Q: The target is a DUF3969 family protein from Pseudomonadota.

Target sequence: MTRLNYSISDKQTSKFISLLTLGVLTALDKNLISIDEAEGFVFKPYLAKFLEQIDSDEKLIEIINLGCELEDVECLIPEQLQASIEELIQKTITVISQNEDFDRLIDKEINIVDD

Starting minibinder: SEPRFLAGGMRVSDAVLDALRAFLREEMGYDDLTEDESRNVYRYYVDLRHDNADELEAEFVALGGDPADRDALRAFVRRQSTREAVAIVRAENQ

Folding the sequences together gives this model.
Amino acid sequence: MTRLNYSISDKQTSKFISLLTLGVLTALDKNLISIDEAEGFVFKPYLAKFLEQIDSDEKLIEIINLGCELEDVECLIPEQLQASIEELIQKTITVISQNEDFDRLIDKEINIVDD
Amino acid sequence: SEPRFLAGGMRVSDAVLDALRAFLREEMGYDDLTEDESRNVYRYYVDLRHDNADELEAEFVALGGDPADRDALRAFVRRQSTREAVAIVRAENQ
């Protein structure tokens, strides 16, 4: 079985996760994936905890935390779901555009692994 | 120590907290939880839902649930994780 591995340094992690988060939120906004799938990728409490451990941007950590609420918005206050997704998209764009400390991603961090 | 929504002190949004308190009261029958207890329930609930996902899906299937019915599975996971979260909060307040 072939697997794809990403190896991302601490300094590159915030940029990688920010871009991944924006992609996931955009897919949610366009009804291309469900919230269940987004929680399988990025909206995990563990990811927020990891980002804190590496002293990532507090605004990014907040975005991940709020993303973990989207299931509850959908279930309990569904009329606010679209606005919540749009707000998170805008917050994520702001993090990416304003954070000059994010290291440039490099193309050697991806490995193909065979079993 | 009062754990919030996640590590780092992030708080539950007011809209979600209000909706959660209504859910706890109206759907689950927990009508004596304080606002602070409800915040703690939510924090435990989020962690439990994620940490126990495989076990909860297996339990759902063992009870005759169809795991391809994602809405039914999510409702089951929510109810079970909420019950456990409430039990933890009540035990902490003894």

A: All structures and binding effects here are computed predictions, not measurements.

Q: The first trial combines Leu6Glu and Arg78Lys. Binder Leu6, in helix 1, has no lasting target contact, while Arg78, in helix 4, forms a salt bridge with target Glu71 and rests against Cys75. Which ranks higher, variant or start?

A: The start is predicted to bind more strongly and remains the incumbent, the best design so far. The variant cannot be placed reliably on the target, and neither change can be blamed alone.

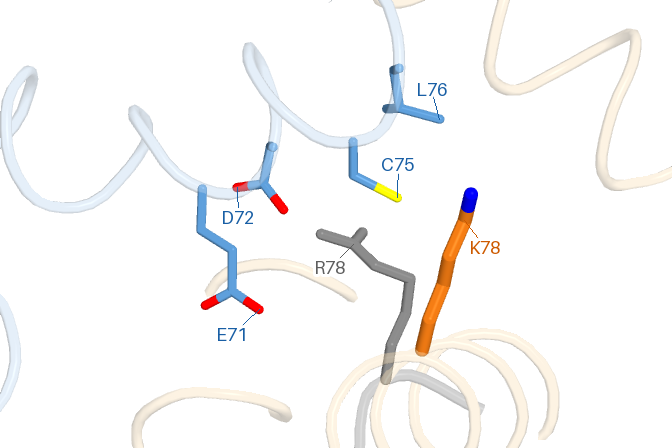
Arg78Lys, with the old side chain gray, the new one orange, and target Glu71, Asp72, Cys75 and Leu76 blue. Each close-up shows one of several predicted models, with close polar atoms joined by dashes; a bond that most other predictions lack is treated as absent in the text.

Q: Binder Arg49, in helix 3, makes salt bridges with target Glu39 and Glu71. Is the Arg49Glu variant a stronger binder?

A: No, it is predicted to be far weaker. No dependable pose emerges, but an acid facing two target acids probably turns attraction into repulsion.

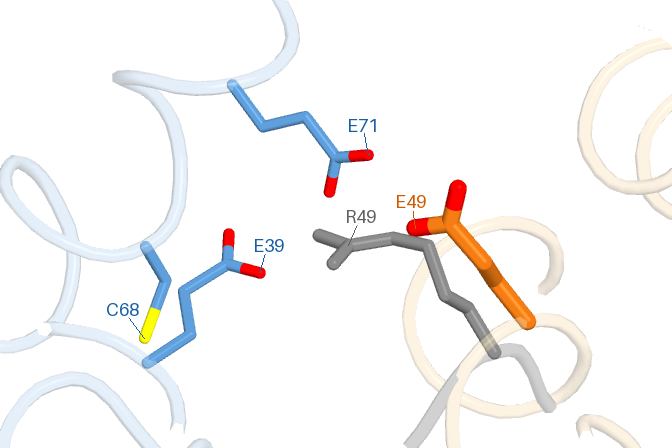
Arg49Glu with target Glu39, Cys68 and Glu71.

Q: Binder Asp47, also in helix 3, pairs with target Lys49. If I introduce Asp47Val, does binding go down?

A: No, predicted binding goes up sharply, and this variant becomes the incumbent. Val47 lies against target Pro45. Target Glu71 also switches its salt bridge from binder Arg49 to Arg74. An acid may be costly beside the nonpolar proline ring, where it would have to shed water, even with a lysine to pair with.

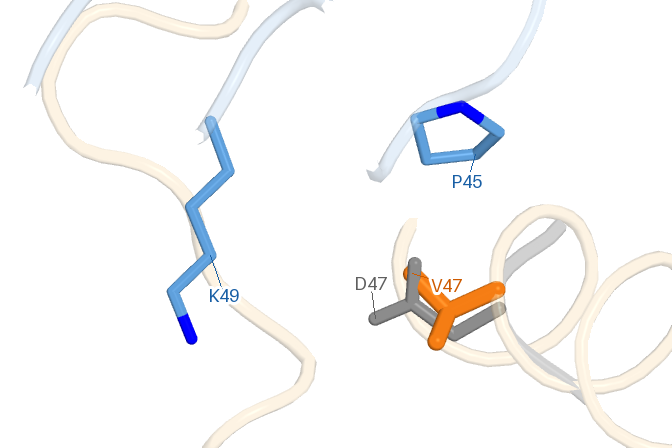
Asp47Val with target Pro45 and Lys49.

Q: Binder Ser13, in a loop, hydrogen bonds to target Glu69 through both backbone and side chain. With Val47 carried forward, is Ser13Tyr harmful or helpful?

A: Very harmful, the prediction says. Tyr13 finds no stable contact and the binder shifts, losing its Phe23 contact with target Leu76 and its Tyr42 hydrogen bond to target Asp72. The ring is probably too bulky for a spot where serine's small hydroxyl fits.

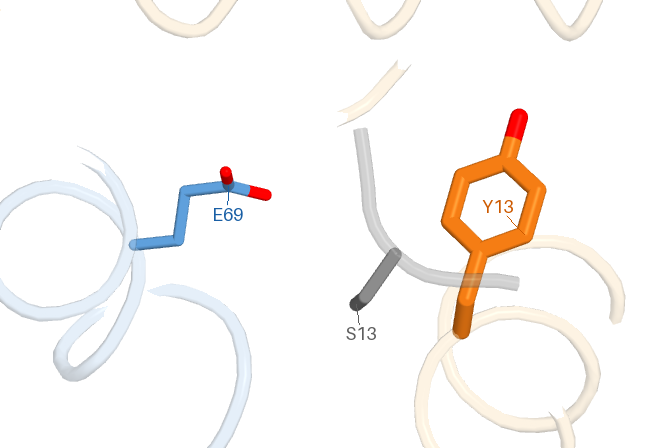
Ser13Tyr with target Glu69.

Q: Binder Asp51, in helix 3, has no regular partner on the target. Does Asp51Glu weaken binding?

A: No, modelled binding looks unaffected, and the incumbent stays. Glu51 has no partner either, so lengthening this acid presumably matters little.

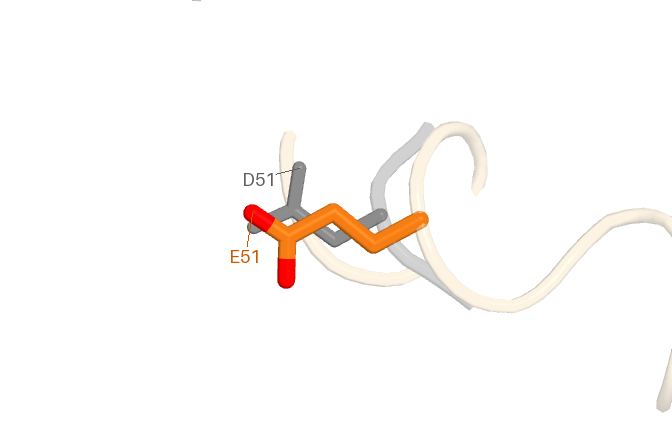
Asp51Glu, with no target residue near enough to draw.

Q: The binder's loop residue Met10 touches target Asn65, and its Arg74, in helix 4, forms salt bridges with target Glu71 and Glu74. Is binding preserved with Met10Ala plus Arg74Ile?

A: No, it is predicted to be greatly reduced. Ala10 only grazes Asn65, and Ile74 leans on Glu71 with no charge to offer. Lost packing and lost salt bridges could both contribute, and this trial does not separate them.

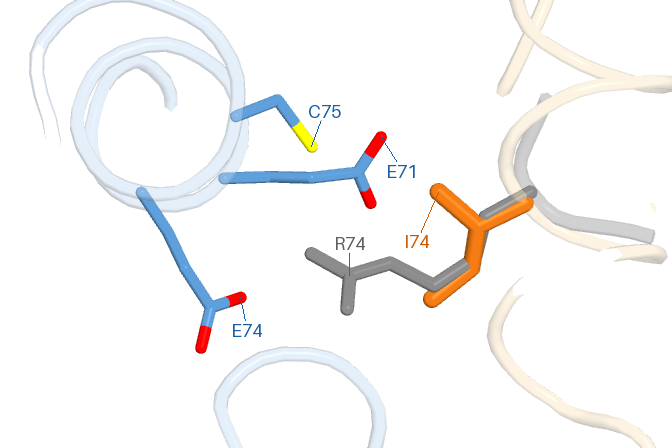
Arg74Ile with target Glu71, Glu74 and Cys75.

Q: Binder Val16, in helix 2, sits against target Glu69, while binder Arg49 pairs with target Glu39 and lies along Glu71. How does Val16Lys with Arg49Tyr rank against the incumbent?

A: The incumbent is expected to bind far more strongly. The variant has no trustworthy pose to read contacts from. Removing a positive charge from an acidic patch is a plausible cause, in line with Arg49Glu, but Lys16 may also fit poorly.

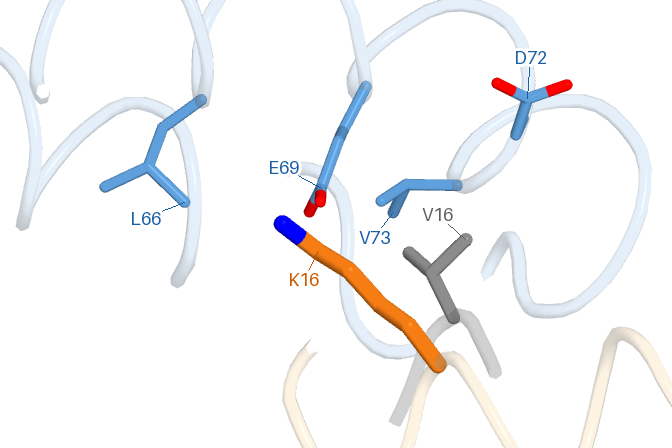
Val16Lys, laid onto the earlier design's pose, with target Leu66, Glu69, Asp72 and Val73.

Q: Binder His50, in helix 3, contacts target Glu39 and Pro45. Does His50Ser make a stronger binder?

A: No, it is predicted to bind about as well, so His50 stays. Ser50 keeps the Pro45 contact, while binder Arg49 gains salt bridges to target Glu71 and Asp72. The histidine ring seems dispensable, perhaps because that neighbour compensates.

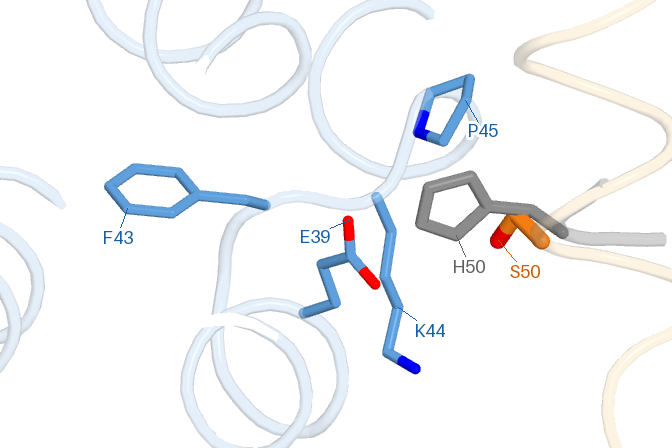
His50Ser with target Glu39, Phe43, Lys44 and Pro45.

Q: If I introduce Arg74Tyr alone, replacing the binder arginine that pairs with target Glu71 and Glu74, does binding go down?

A: Yes, computed binding drops steeply. Tyr74 touches target Asp36 and hydrogen bonds to it, but both salt bridges are gone. A neutral side chain seems a poor substitute among these acids, which also fits the Arg74Ile trial.

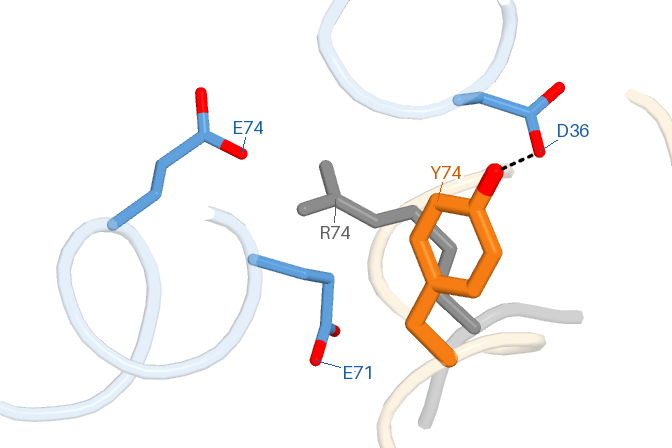
Arg74Tyr with target Asp36, Glu71 and Glu74.

Q: Binder Tyr42, in helix 3, lies across target Glu69 and Asp72 and hydrogen bonds to the latter. Does Tyr42Leu help or harm?

A: It harms predicted binding badly. Leu42 scarcely reaches Glu69, the pose moves, and binder Ser13 and Val16 lose their hold on that same glutamate. Tyrosine's broad ring and hydroxyl probably help seat this whole part of the interface, and leucine offers neither.

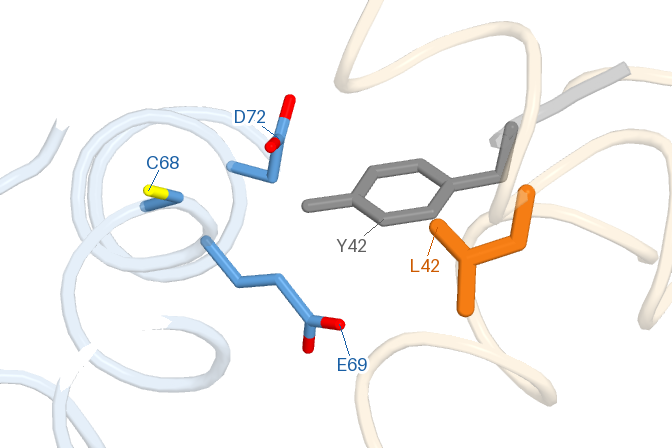
Tyr42Leu with target Cys68, Glu69 and Asp72.

Q: Binder Arg11, in the loop, only brushes target Glu69. Does Arg11Ile weaken binding?

A: Yes, by a large margin in the prediction. Ile11 settles against target Glu62. The contacts do not explain so large a loss.

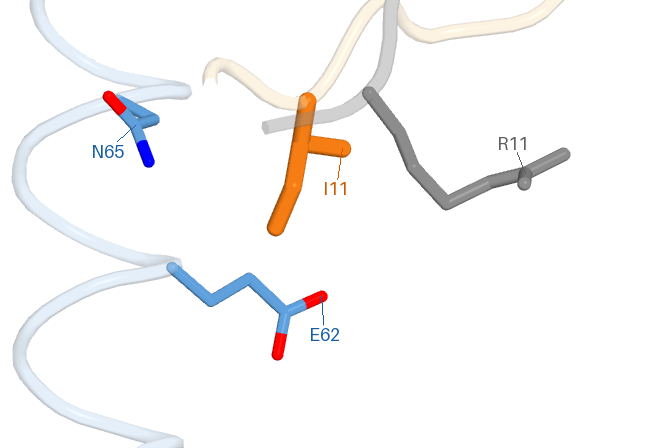
Arg11Ile with target Glu62 and Asn65.

Q: The binder's loop residue Gly8 just skims target Glu52, and its Leu20, in helix 2, makes faint contact with target Leu76. Is binding preserved with Gly8Lys and Leu20Tyr?

A: Preserved and improved, according to the prediction, so both changes join Val47 in the incumbent. Lys8 makes a backbone hydrogen bond to target Lys49, while Tyr20 still hardly meets Leu76. Binder Leu6 now rests on target Lys49 and binder Arg49 pairs with target Asp72, though binder Val46 leaves target Pro45. A better seated loop may be the reason, but neither change is tested alone.

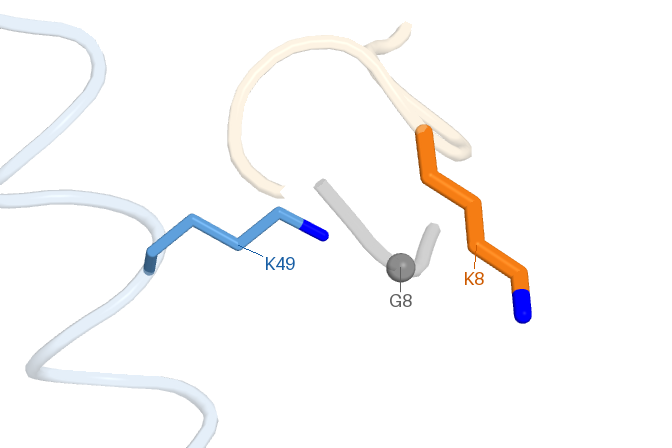
Gly8Lys with target Lys49, the old binder laid onto the new pose.

Q: In this incumbent, binder Arg11 forms a salt bridge with target Glu62, and binder Val47 sits on target Pro45. Which binds more strongly, the incumbent or a variant with Arg11Gln and Val47Ala?

A: Neither; they are modelled as equivalent, and the incumbent stays. Gln11 still touches Glu62, Ala47 only grazes Pro45, and a few nearby contacts lapse. Since alanine is tolerated here, the gain from Asp47Val may owe more to removing the acid than to valine's packing.

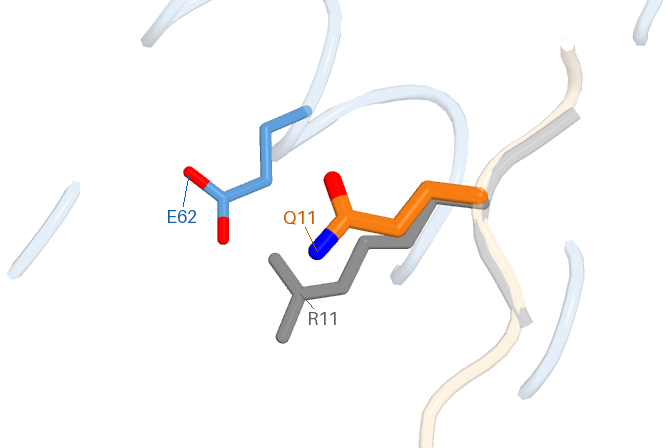
Arg11Gln with target Glu62.

Q: Arg11Pro also replaces the partner of target Glu62. It comes with Phe76Tyr, at a binder helix 4 position without lasting target contact. Is this variant stronger?

A: No, it is expected to bind about as well, and neither change is kept. Pro11 rests against target Asn65, and Tyr76 finds no steady partner. The Glu62 salt bridge therefore seems optional. Why isoleucine fares so poorly at position 11 in the earlier incumbent remains unclear.

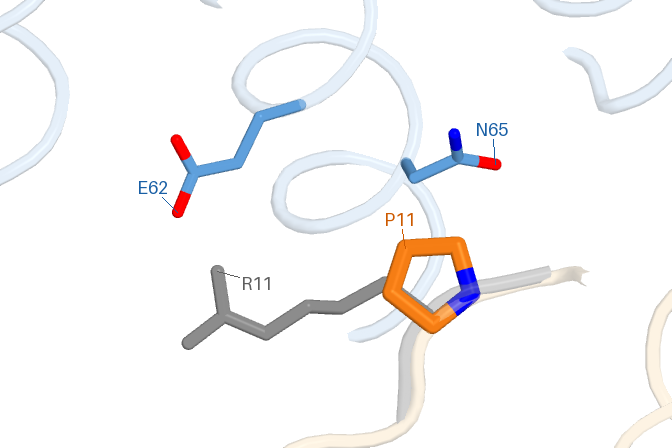
Arg11Pro with target Glu62 and Asn65.

Q: Binder Phe5, in helix 1, now lies against target Lys49, and binder Ser13 still hydrogen bonds to target Glu69. If I introduce Phe5Tyr and Ser13Pro, does binding fall?

A: Yes, predicted binding drops. Tyr5 only brushes target Glu52, and Pro13 contacts target Leu66 instead of Glu69. Binder Lys8 moves its backbone hydrogen bond from target Lys49 to Glu52. Proline has neither a backbone NH nor a hydroxyl to donate to Glu69, a likely cost, although Tyr5 may share the blame.

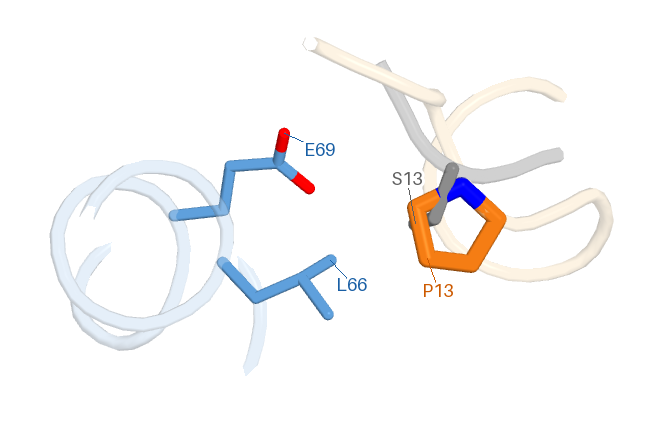
Ser13Pro with target Leu66 and Glu69.

Q: Binder Phe23, in helix 2, presses against target Leu76. Is Phe23Tyr harmful or helpful?

A: Neither, by the prediction, so Phe23 stays. Tyr23 keeps the Leu76 contact, which suggests that the ring does the work and the hydroxyl is simply tolerated.

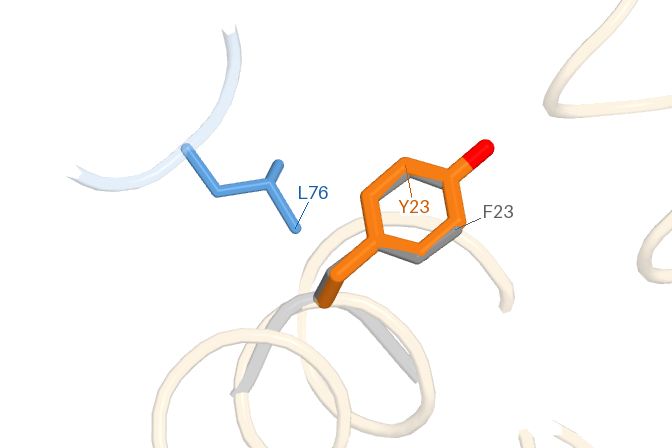
Phe23Tyr with target Leu76.

Q: In the same binder helix, Val16 touches target Glu69, and Ala19 nestles against target Leu76 and Ile77. Do Val16Tyr and Ala19Val together weaken binding?

A: Yes, they are predicted to weaken it greatly. Tyr16 spreads over target Glu69, Val73 and Ile77 and hydrogen bonds to Ser84, while Val19 keeps alanine's partners. However, the side-chain hydrogen bonds from binder Ser13 to target Glu69 and from binder Tyr42 to target Asp72 disappear. Extra bulk at either position may buy new contacts at the expense of more valuable ones.

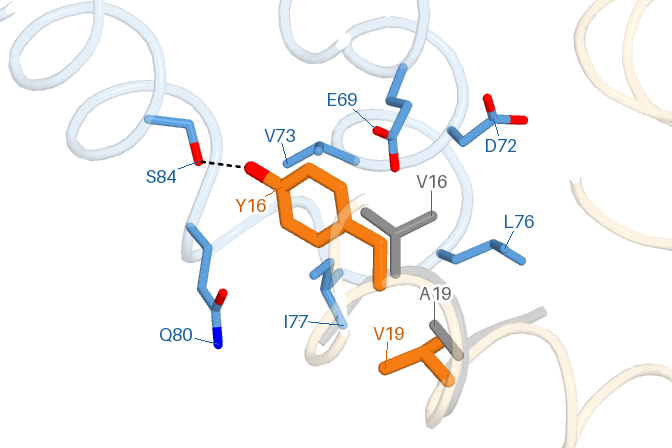
Val16Tyr and Ala19Val with target Glu69, Asp72, Val73, Leu76, Ile77, Gln80 and Ser84.

Q: Which design is best overall?

A: The one carrying Gly8Lys, Leu20Tyr and Asp47Val. It is predicted to bind far more strongly than the start, and its interface is modelled with confidence.

Final sequence: SEPRFLAKGMRVSDAVLDAYRAFLREEMGYDDLTEDESRNVYRYYVVLRHDNADELEAEFVALGGDPADRDALRAFVRRQSTREAVAIVRAENQ

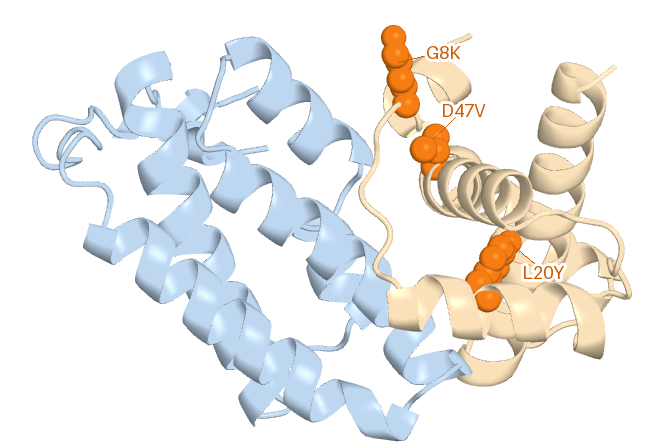
The final complex, with the target pale blue, the binder pale orange and the side chains that differ from the start as orange spheres.

Q: What does this target want from a binder?

A: The predictions favor arginines at binder positions 49 and 74, facing the target's acidic Glu39, Glu71, Asp72 and Glu74. They also favor a small hydrogen bond donor, serine, at position 13 for target Glu69, and tyrosine at 42 for target Glu69 and Asp72.

Around that core, they favor a small nonpolar residue at binder position 47, beside target Pro45, and accept either phenylalanine or tyrosine at 23, against target Leu76. The binder's compact Val16 and Ala19, and its Lys8 with Tyr20, are favored too, though only on the evidence of paired changes. Binder positions 50 and 51 tolerate the substitutions tried.

The predictions argue against an acid at binder position 47 or 49, a neutral replacement for Arg74, a bulky ring at 13, leucine at 42, isoleucine at 11, and enlarging 16 and 19 together.